# Tuning a minibinder against a Cellulomonas DUF222 protein

The target was a DUF222 domain-containing protein from Cellulomonas cellasea, and the sequence used may represent just one domain of it.

Target sequence: MTETQNATLQTLKDNAGTGWVAAWTLTNAASCAAARSGDALPFVDAVPLLLASADLRAAEDYLEQARRGLPTRCAAVDIGSSVVALDGPSACRGVERVLCATLESVRHLRSSEPAGVGAVELARVDTLLSSARRLLLGSQR

The starting design was a 63-residue minibinder: YPKVSEEELEEKIEKAMEKAKNSPEELKKPFEQIVKKVRNSPHLRSPSMRYTIYMILERLKNA

The predicted pose of the binder on its target:
């Protein structure tokens, strides 16, 4: 990951903070990065990124169902551009690093309120994030 | 944002399946992976997800 990509990820993590907004913001950033990377690559290279972006969009929906007051998808368009790379494996690595931060955030939320409101939705989010991460890991060579 | 009906999405899925059958070998697995994911994932066919999925399937048309 380049210095610019590392700085952008760290800024995103710092601005996302903690809690539900952080989980949404990181999920949205990963979703936008995957979609933008997929749009920029040849189709064969784009497939894992496009499929990951679909899982991540669905995860955003579950977060929005679990908690009111979260940002809307319109704001998401502005965030994910800094992870786009020149080739498929590099793009998958970049998005996967954002996903690692996202999974940490979601799992922290789950552990702090294991039977709370939205617990079912968070479990679905975790499954979707893991599915997206597996798609991207399979394509990193 | 543009609305996509369930019927429009299902028609697109059916066309994608046919396109996959008739595609060069190197494209068949990527096509099948996309279609299989969409058919096995009802949450990807919800009203809020339909446009996103429709546009991914449109990439198959142009591949």
């Amino acid at each position: 990951m380049t210095e610019t990509q590392n700085a952008t990820l760290q800024t995103l993590k710092d601005n996302a903070g903690t809690g539900w907004v952080a989980a949404w913001t990181l999920t949205n950033a990963a979703s936008c990065a995957a979609a933008r990377s997929g749009d920029a690559l040849p189709f064969v290279d784009a497939v894992p990124l496009l499929l990951a972006s679909a899982d991540l969009r669905a995860a955003e929906d579950y977060l929005e169902q679990a908690r009111r007051g979260l940002p809307t998808r319109c704001a998401a368009v502005d965030i994910g551009s800094s992870v786009v790379a020149l080739d498929g494996p590099s793009a998958c690595r970049g998005v996967e690093r954002v996903l690692c931060a996202t999974l940490e955030s979601v799992r922290h939320l789950r552990s702090s309120e294991p039977a709370g409101v939205g617990a079912v939705e968070l479990a679905r989010v975790d499954t979707l994030l893991s599915s997206a991460r597996r798609l991207l890991l399979g394509s990193q060579r | 944002y543009p609305k996509v009906s369930e019927e429009e999405l299902e028609e697109k899925i059916e066309k994608a399946m046919e396109k996959a059958k008739n595609s060069p070998e190197e494209l068949k697995k990527p096509f099948e992976q996309i279609v299989k994911k969409v058919r096995n994932s009802p949450h990807l066919r919800s009203p809020s997800m339909r446009y996103t999925i429709y546009m991914i399937l449109e990439r198959l048309k142009n591949a």

The site was mostly helical. It ran from target G38 to Y62, mixing nonpolar residues (F43, V44, V47, L50, L51, A54, A58) with charged ones (D39, D55, R57, D61), and also took in target R124, T127, L128, S131 and L135. The binder faced it with helix 2, helix 3 and the loop between them.

All structures and outcomes here were computed from models of the interface, not measured. Each variant was built on and compared with the baseline, the best design up to that point. Mutations always refer to the binder.

1. I34→N/M49→K/L60→Y made the modelled interaction much weaker. In the baseline, I34 on binder helix 2 lay against target F43, V47 and L51. On helix 3, M49 covered target A54, R57 and A58, and L60 met target F43. The variant could not be placed reliably, so its contacts were unknown. Adding polarity at three packing positions was a plausible cause.

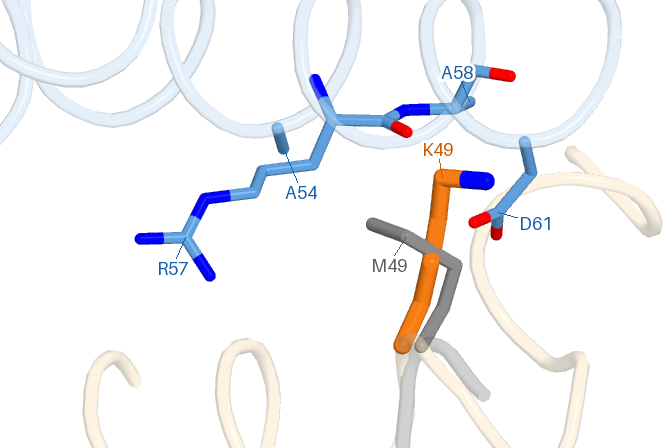
M49→K, with the variant laid onto the baseline pose, showing the old side chain in gray, the new one in orange and target A54, R57, A58 and D61 in blue. Dashes in these pictures mark polar contacts in a single prediction; the description keeps to bonds found in a majority of the models.

2. F31→Y/I34→W/L44→A was predicted to be severely damaging. Binder F31 and I34 had both leaned on target F43, while L44 in the loop reached target A54. No dependable binding mode emerged. The two enlarged side chains may have crowded the face of helix 2, although their effect could not be separated from trimming the loop residue.

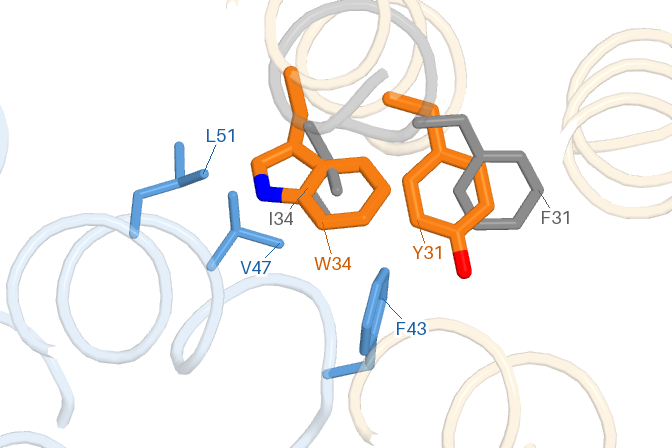
I34→W and F31→Y beside target F43, V47 and L51.

3. With I34→Y/R59→H/A63→R, the modelled interaction weakened sharply. R59 on binder helix 3 had hydrogen-bonded to the backbone of target G38 and L41, formed a salt bridge with D39 and rested on F43, which the binder's terminal A63 also touched. Histidine is shorter than arginine and mostly neutral, so it probably could not sustain that network, but the model gave no trustworthy pose to check.

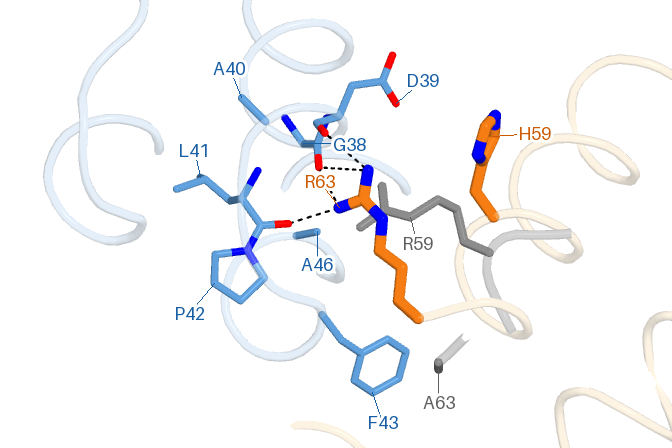
A63→R and R59→H near target G38, D39, L41 and F43.

4. F31→Y/I56→V/R59→A came out as highly damaging in the prediction. It added a hydroxyl to a ring bordering target F43, shortened the helix 3 residue over target L50 and removed the arginine's polar tip. The binder's placement became uncertain. Losing the arginine's hydrogen bonds was a reasonable suspect, though any of the mutations could have contributed.

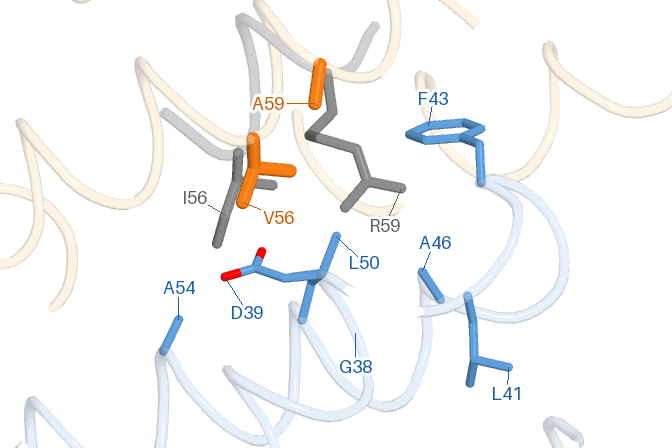
R59→A and I56→V, with the variant laid onto the baseline pose, near target G38, D39, L41, F43 and L50.

5. L27→F/S48→V/I53→P was predicted to be tolerated, with no real gain, and the baseline stayed. On helix 2, the larger F27 turned a marginal contact with target V44 into proper packing. On helix 3, V48 gave up serine's hydrogen bond to target D61, and P53 lost a faint contact with target A54, where binder T52 took over from M49. Gains and losses may have cancelled.

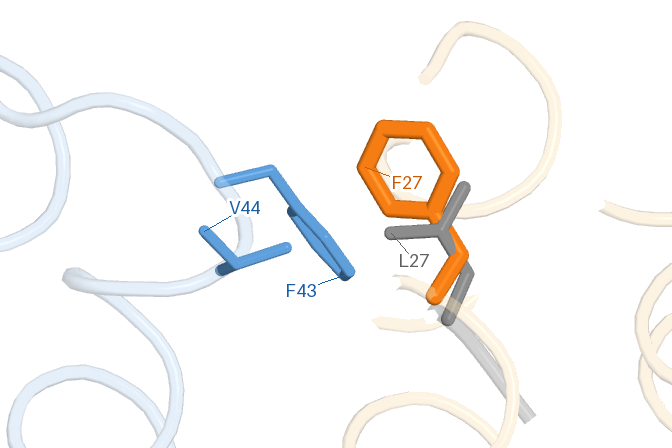
L27→F next to target F43 and V44.

6. P30→M/K37→Q/R59→A left the modelled interaction far weaker. Binder P30 had only grazed target F43 and V47, but K37, further along helix 2, had lain on target L51, paired with D55 and hydrogen-bonded to S131. No convincing pose was found. Removing the charges that met target D55 and D39 together may have deprived the binder of its orienting contacts.

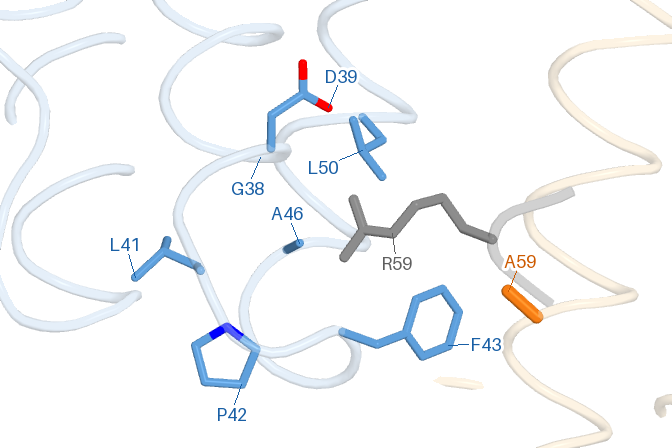
R59→A opposite target G38, D39, L41 and F43.

7. For L27→S/I34→V/R59→V, the prediction was a heavy loss, with no reliable complex to inspect. Binder L27 had been peripheral, which pointed toward the other two mutations. Valine at 34 offered less reach toward target F43, V47 and L51, and valine at 59 had no side-chain donor for the target backbone.

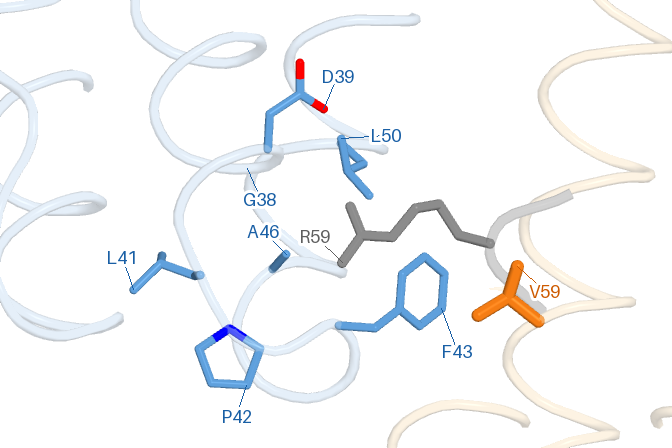
R59→V with target G38, D39, L41 and F43.

8. Q33→Y/H43→M weakened the modelled interaction. Y33 on helix 2 kept glutamine's contact with target L51 and added L135, while M43 in the loop stayed against target L128. Other contacts appeared, including a hydrogen bond from binder S46 to target D61, but binder I34 left target F43 and binder L44 left target A54. That rearrangement may have cost more than the tyrosine added.

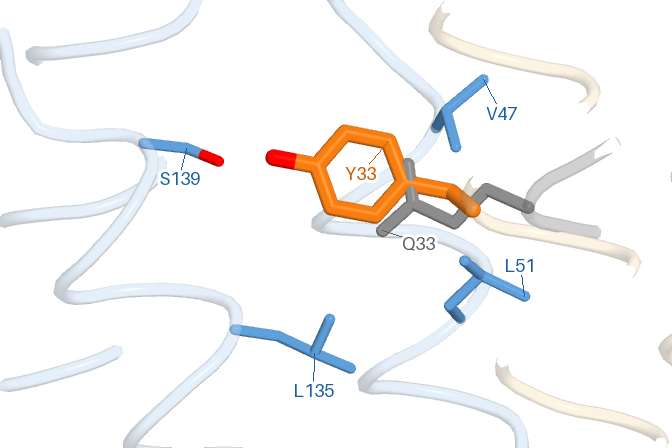
Q33→Y among target V47, L51, L135 and S139.

9. P30→A/E58→R/R59→A was predicted to be damaging. Binder A59 kept none of the arginine's contacts with target G38, D39, L41 and F43. The new arginine next door was no substitute, since position 58 made no lasting target contact before or after. Binder A30 and L27 settled against target F43, and E26 against target V44, apparently without making up the loss.

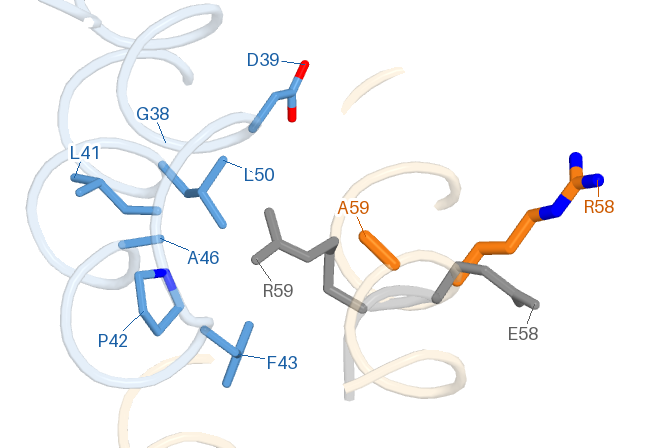
R59→A and E58→R, with target G38, D39, L41 and F43.

10. L27→M/L60→N left the modelled interaction essentially unchanged and was not kept. Binder M27 packed against target F43, which leucine had only brushed, and N60 still touched that ring despite its polarity. Binder P30 and Q33 gained contacts as A63 lost its own. Closer packing along helix 2 may have offset a less hydrophobic helix 3.

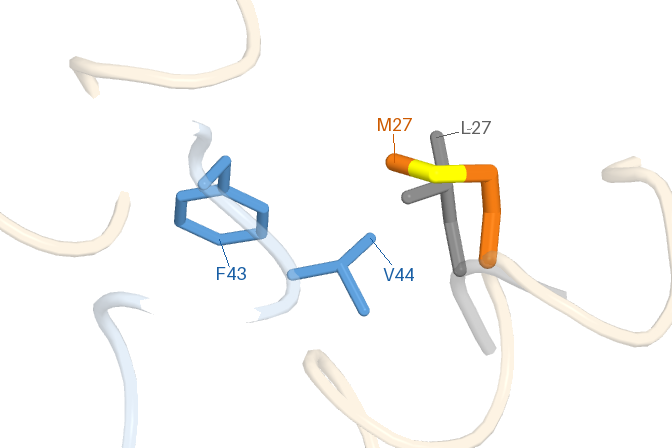
L27→M beside target F43 and V44.

11. K37→H/L44→P/M49→F made the modelled interaction stronger and became the baseline. H37 stayed on target L51, traded the D55 salt bridge for a hydrogen bond, and reached L135 instead of S131. F49 contacted only target A54. P44 came away from the target, but its loop neighbours P42 and H43 gained target T127 and Y62, respectively, perhaps because proline reshaped the loop. The gain came despite binder I34 losing target F43 and V47, and no single mutation could be credited.

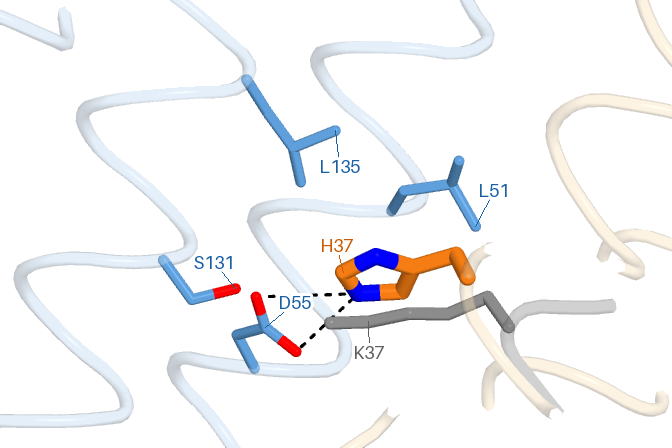
K37→H with target L51, D55, S131 and L135.

12. Q33→M/P42→S/I53→P was strongly damaging in the model. M33 held target V47 but lost L51, S42 let go of target T127, and P53 scarcely reached target A54, against which isoleucine had packed in this baseline. New contacts from binder R45, including a salt bridge to target E121, did not compensate. Proline at 53 had been tolerated in variant 5, so the other mutations or the changed background probably mattered.

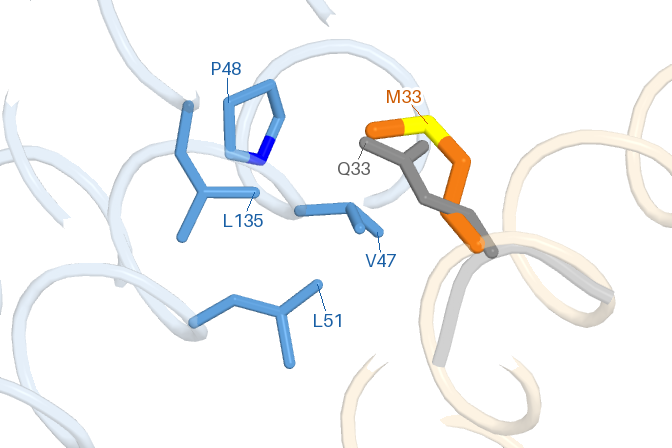
Q33→M near target V47, P48, L51 and L135.

13. S5→T/S46→N/I56→A was predicted to be advantageous, and all three mutations were carried forward. In the loop, N46 stayed against target A58 and added Y62, though serine's hydrogen bond to D61 was absent. A56 retained target L50 while giving up F43 and L51, and binder P30 picked up target F43. Position 5 stayed clear of the interface. A smaller residue at 56 may have let the helices settle differently, but with binder S48 also losing hydrogen bonds, the contacts did not readily explain the gain.

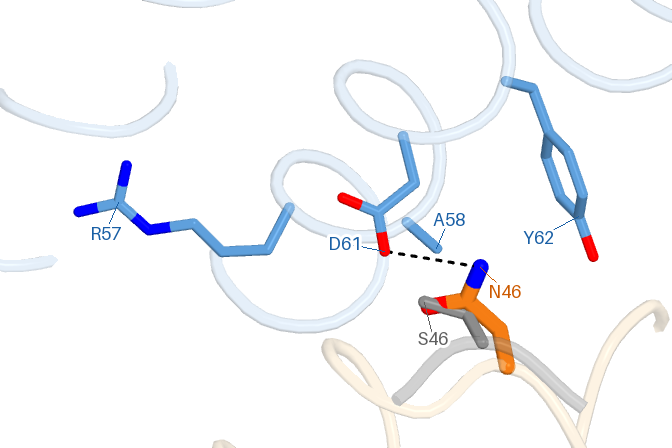
S46→N facing target R57, A58, D61 and Y62.

14. After E26→L/I34→M, the modelled interaction was weaker. Position 26 on helix 2 remained at the fringe of target V44. M34 reached target F43 and V47 as well as L51, whereas binder P30 lost target F43 and Q33 lost target V47. The longer, more flexible methionine may have won its contacts at its neighbours' expense.

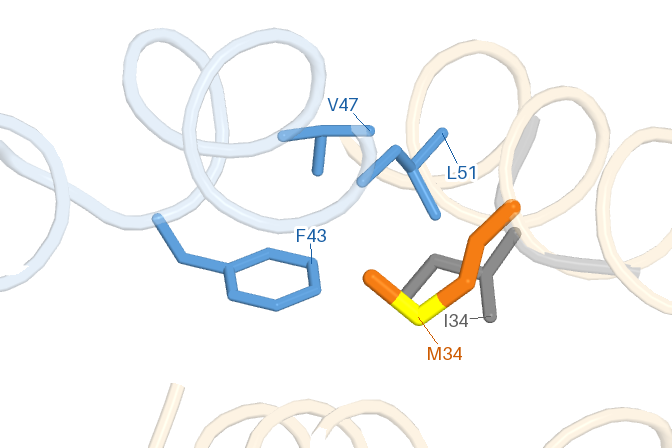
I34→M against target F43, V47 and L51.

15. E26→N/I53→L/R59→K greatly weakened the predicted interaction. K59 still hydrogen-bonded to the backbone of target G38 and L41, but lay against D39 instead of F43. L53 only skimmed target A54, N26 remained marginal, and binder N46 lost target Y62. Charge and hydrogen bonding at 59 may therefore not have been enough, since arginine also offers a flat group suited to an aromatic neighbour. The looser fit at 53 could equally have contributed.

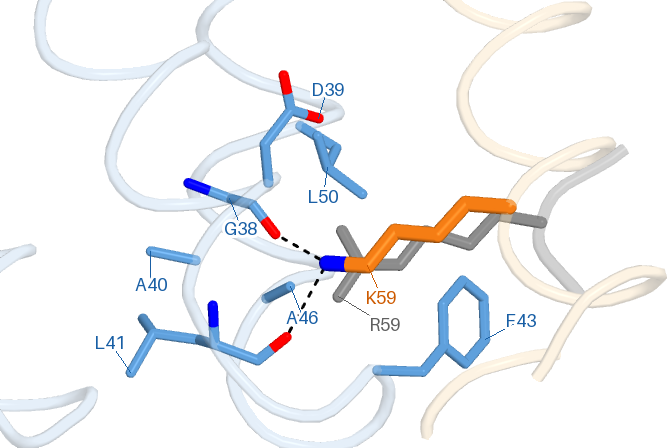
R59→K alongside target G38, D39, L41 and F43.

16. Y1→S/P30→A/R59→A was predicted to be very damaging, and the binder shifted on the target. A59 touched target F43 but lacked the hydrogen bonds to G38 and L41. A30 lost proline's packing on target F43 and V44, and S1 lost a slight contact with target D61. The loop also gave up contacts with target T127, R124 and A58, suggesting that the residues around target F43 had helped hold the whole binder in register.

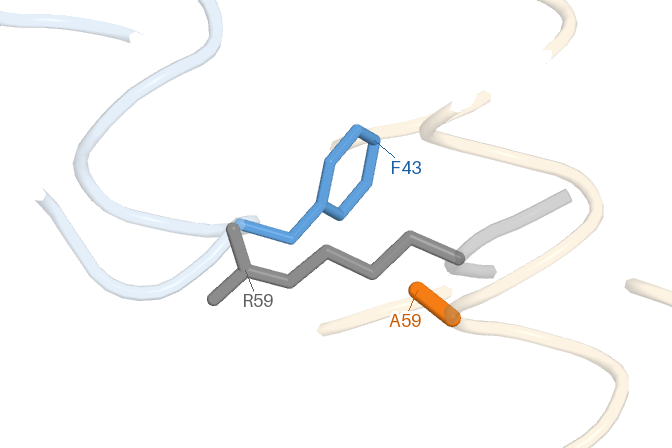
R59→A beside target F43, with the old binder laid onto the new pose.

17. With H43→F/L60→F, the modelled interaction grew stronger, and the variant became the baseline. In the binder's loop, the new F43 kept histidine's contacts with target Y62, R124 and L128 and added T127. Binder F60 met the target's own F43, as leucine had, while binder L27 gained that same ring and I34 regained target V47. Broader nonpolar surfaces plausibly suited both patches, though neither mutation was tested alone.

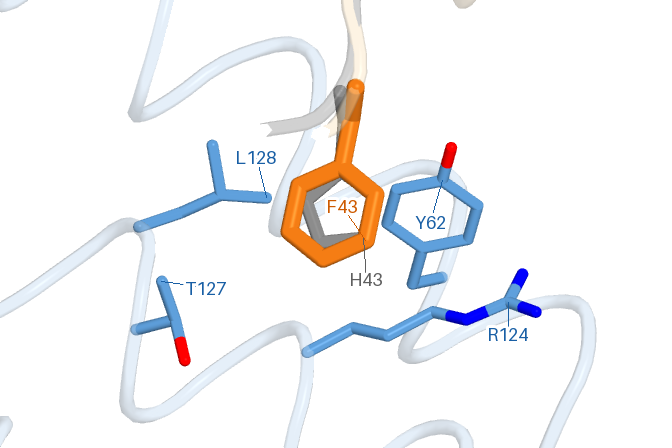
H43→F among target Y62, R124, T127 and L128.

18. F49→A/I53→M produced a much weaker modelled interaction. Both helix 3 residues still contacted target A54, and M53 extended to L51. On helix 2, however, binder Q33 lost target V47 and L51, and I34 lost L51 too. Methionine may have displaced helix 2 from that leucine, while alanine probably covered less surface than the ring it replaced.

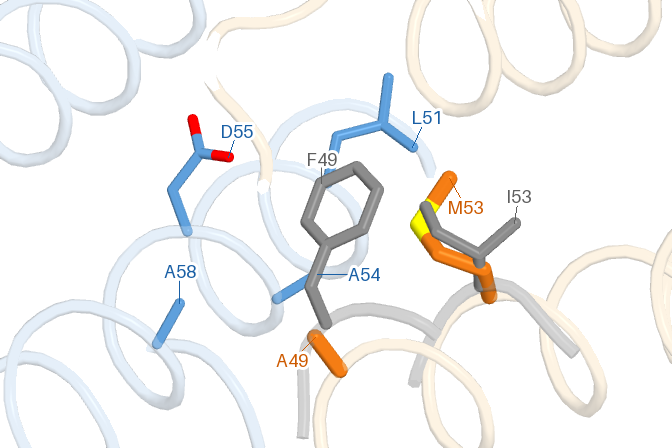
F49→A and I53→M near target L51, A54, D55 and A58.

The best design was variant 17, carrying S5→T/K37→H/H43→F/L44→P/S46→N/M49→F/I56→A/L60→F. Its interface was predicted with confidence, and its modelled interaction was far stronger than that of the starting design.

Final sequence: YPKVTEEELEEKIEKAMEKAKNSPEELKKPFEQIVKHVRNSPFPRNPSFRYTIYMALERFKNA

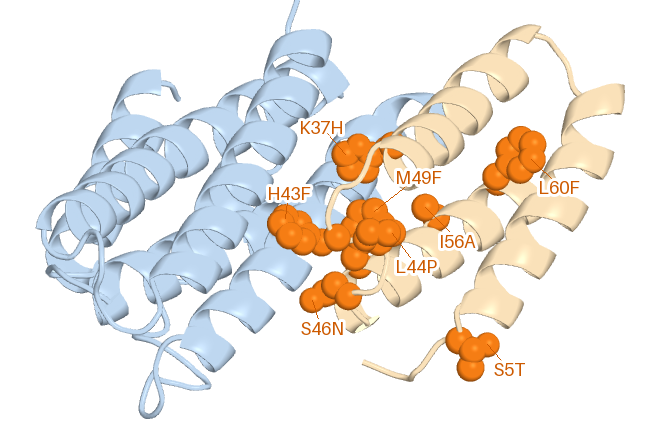
The whole final complex, with the target in pale blue, the binder in pale orange and the side chains that differ from the start as orange spheres.

The predictions favored a binder that covered the nonpolar strip from target F43 to A54 and made hydrogen bonds along its edges. In the final model, binder L27, P30, I34, R59, F60 and A63 surrounded target F43, while Q33 and I34 covered target V47 and L51. On helix 3, a small A56 sufficed over target L50, and F49, T52 and I53 enclosed target A54. At the edges, binder H37 bonded to target D55, N46 and S48 to target D61, and Y1 and T52 to target R57. The favored loop had proline at 44 and phenylalanine at 43, the ring lying against target Y62, R124, T127 and L128.

The most consistent preferences were for arginine at binder position 59, linking the backbone of target G38 and L41 with the F43 ring, and for isoleucine at 34. Every variant that replaced either fared worse, even with lysine or valine as the respective substitute, although other mutations always came along. Binder positions 27 and 60 seemed more forgiving. On these predictions, the things to avoid were replacing R59 or I34, and adding bulk that gained a local contact while its neighbours lost their hold on target F43, V47 or L51.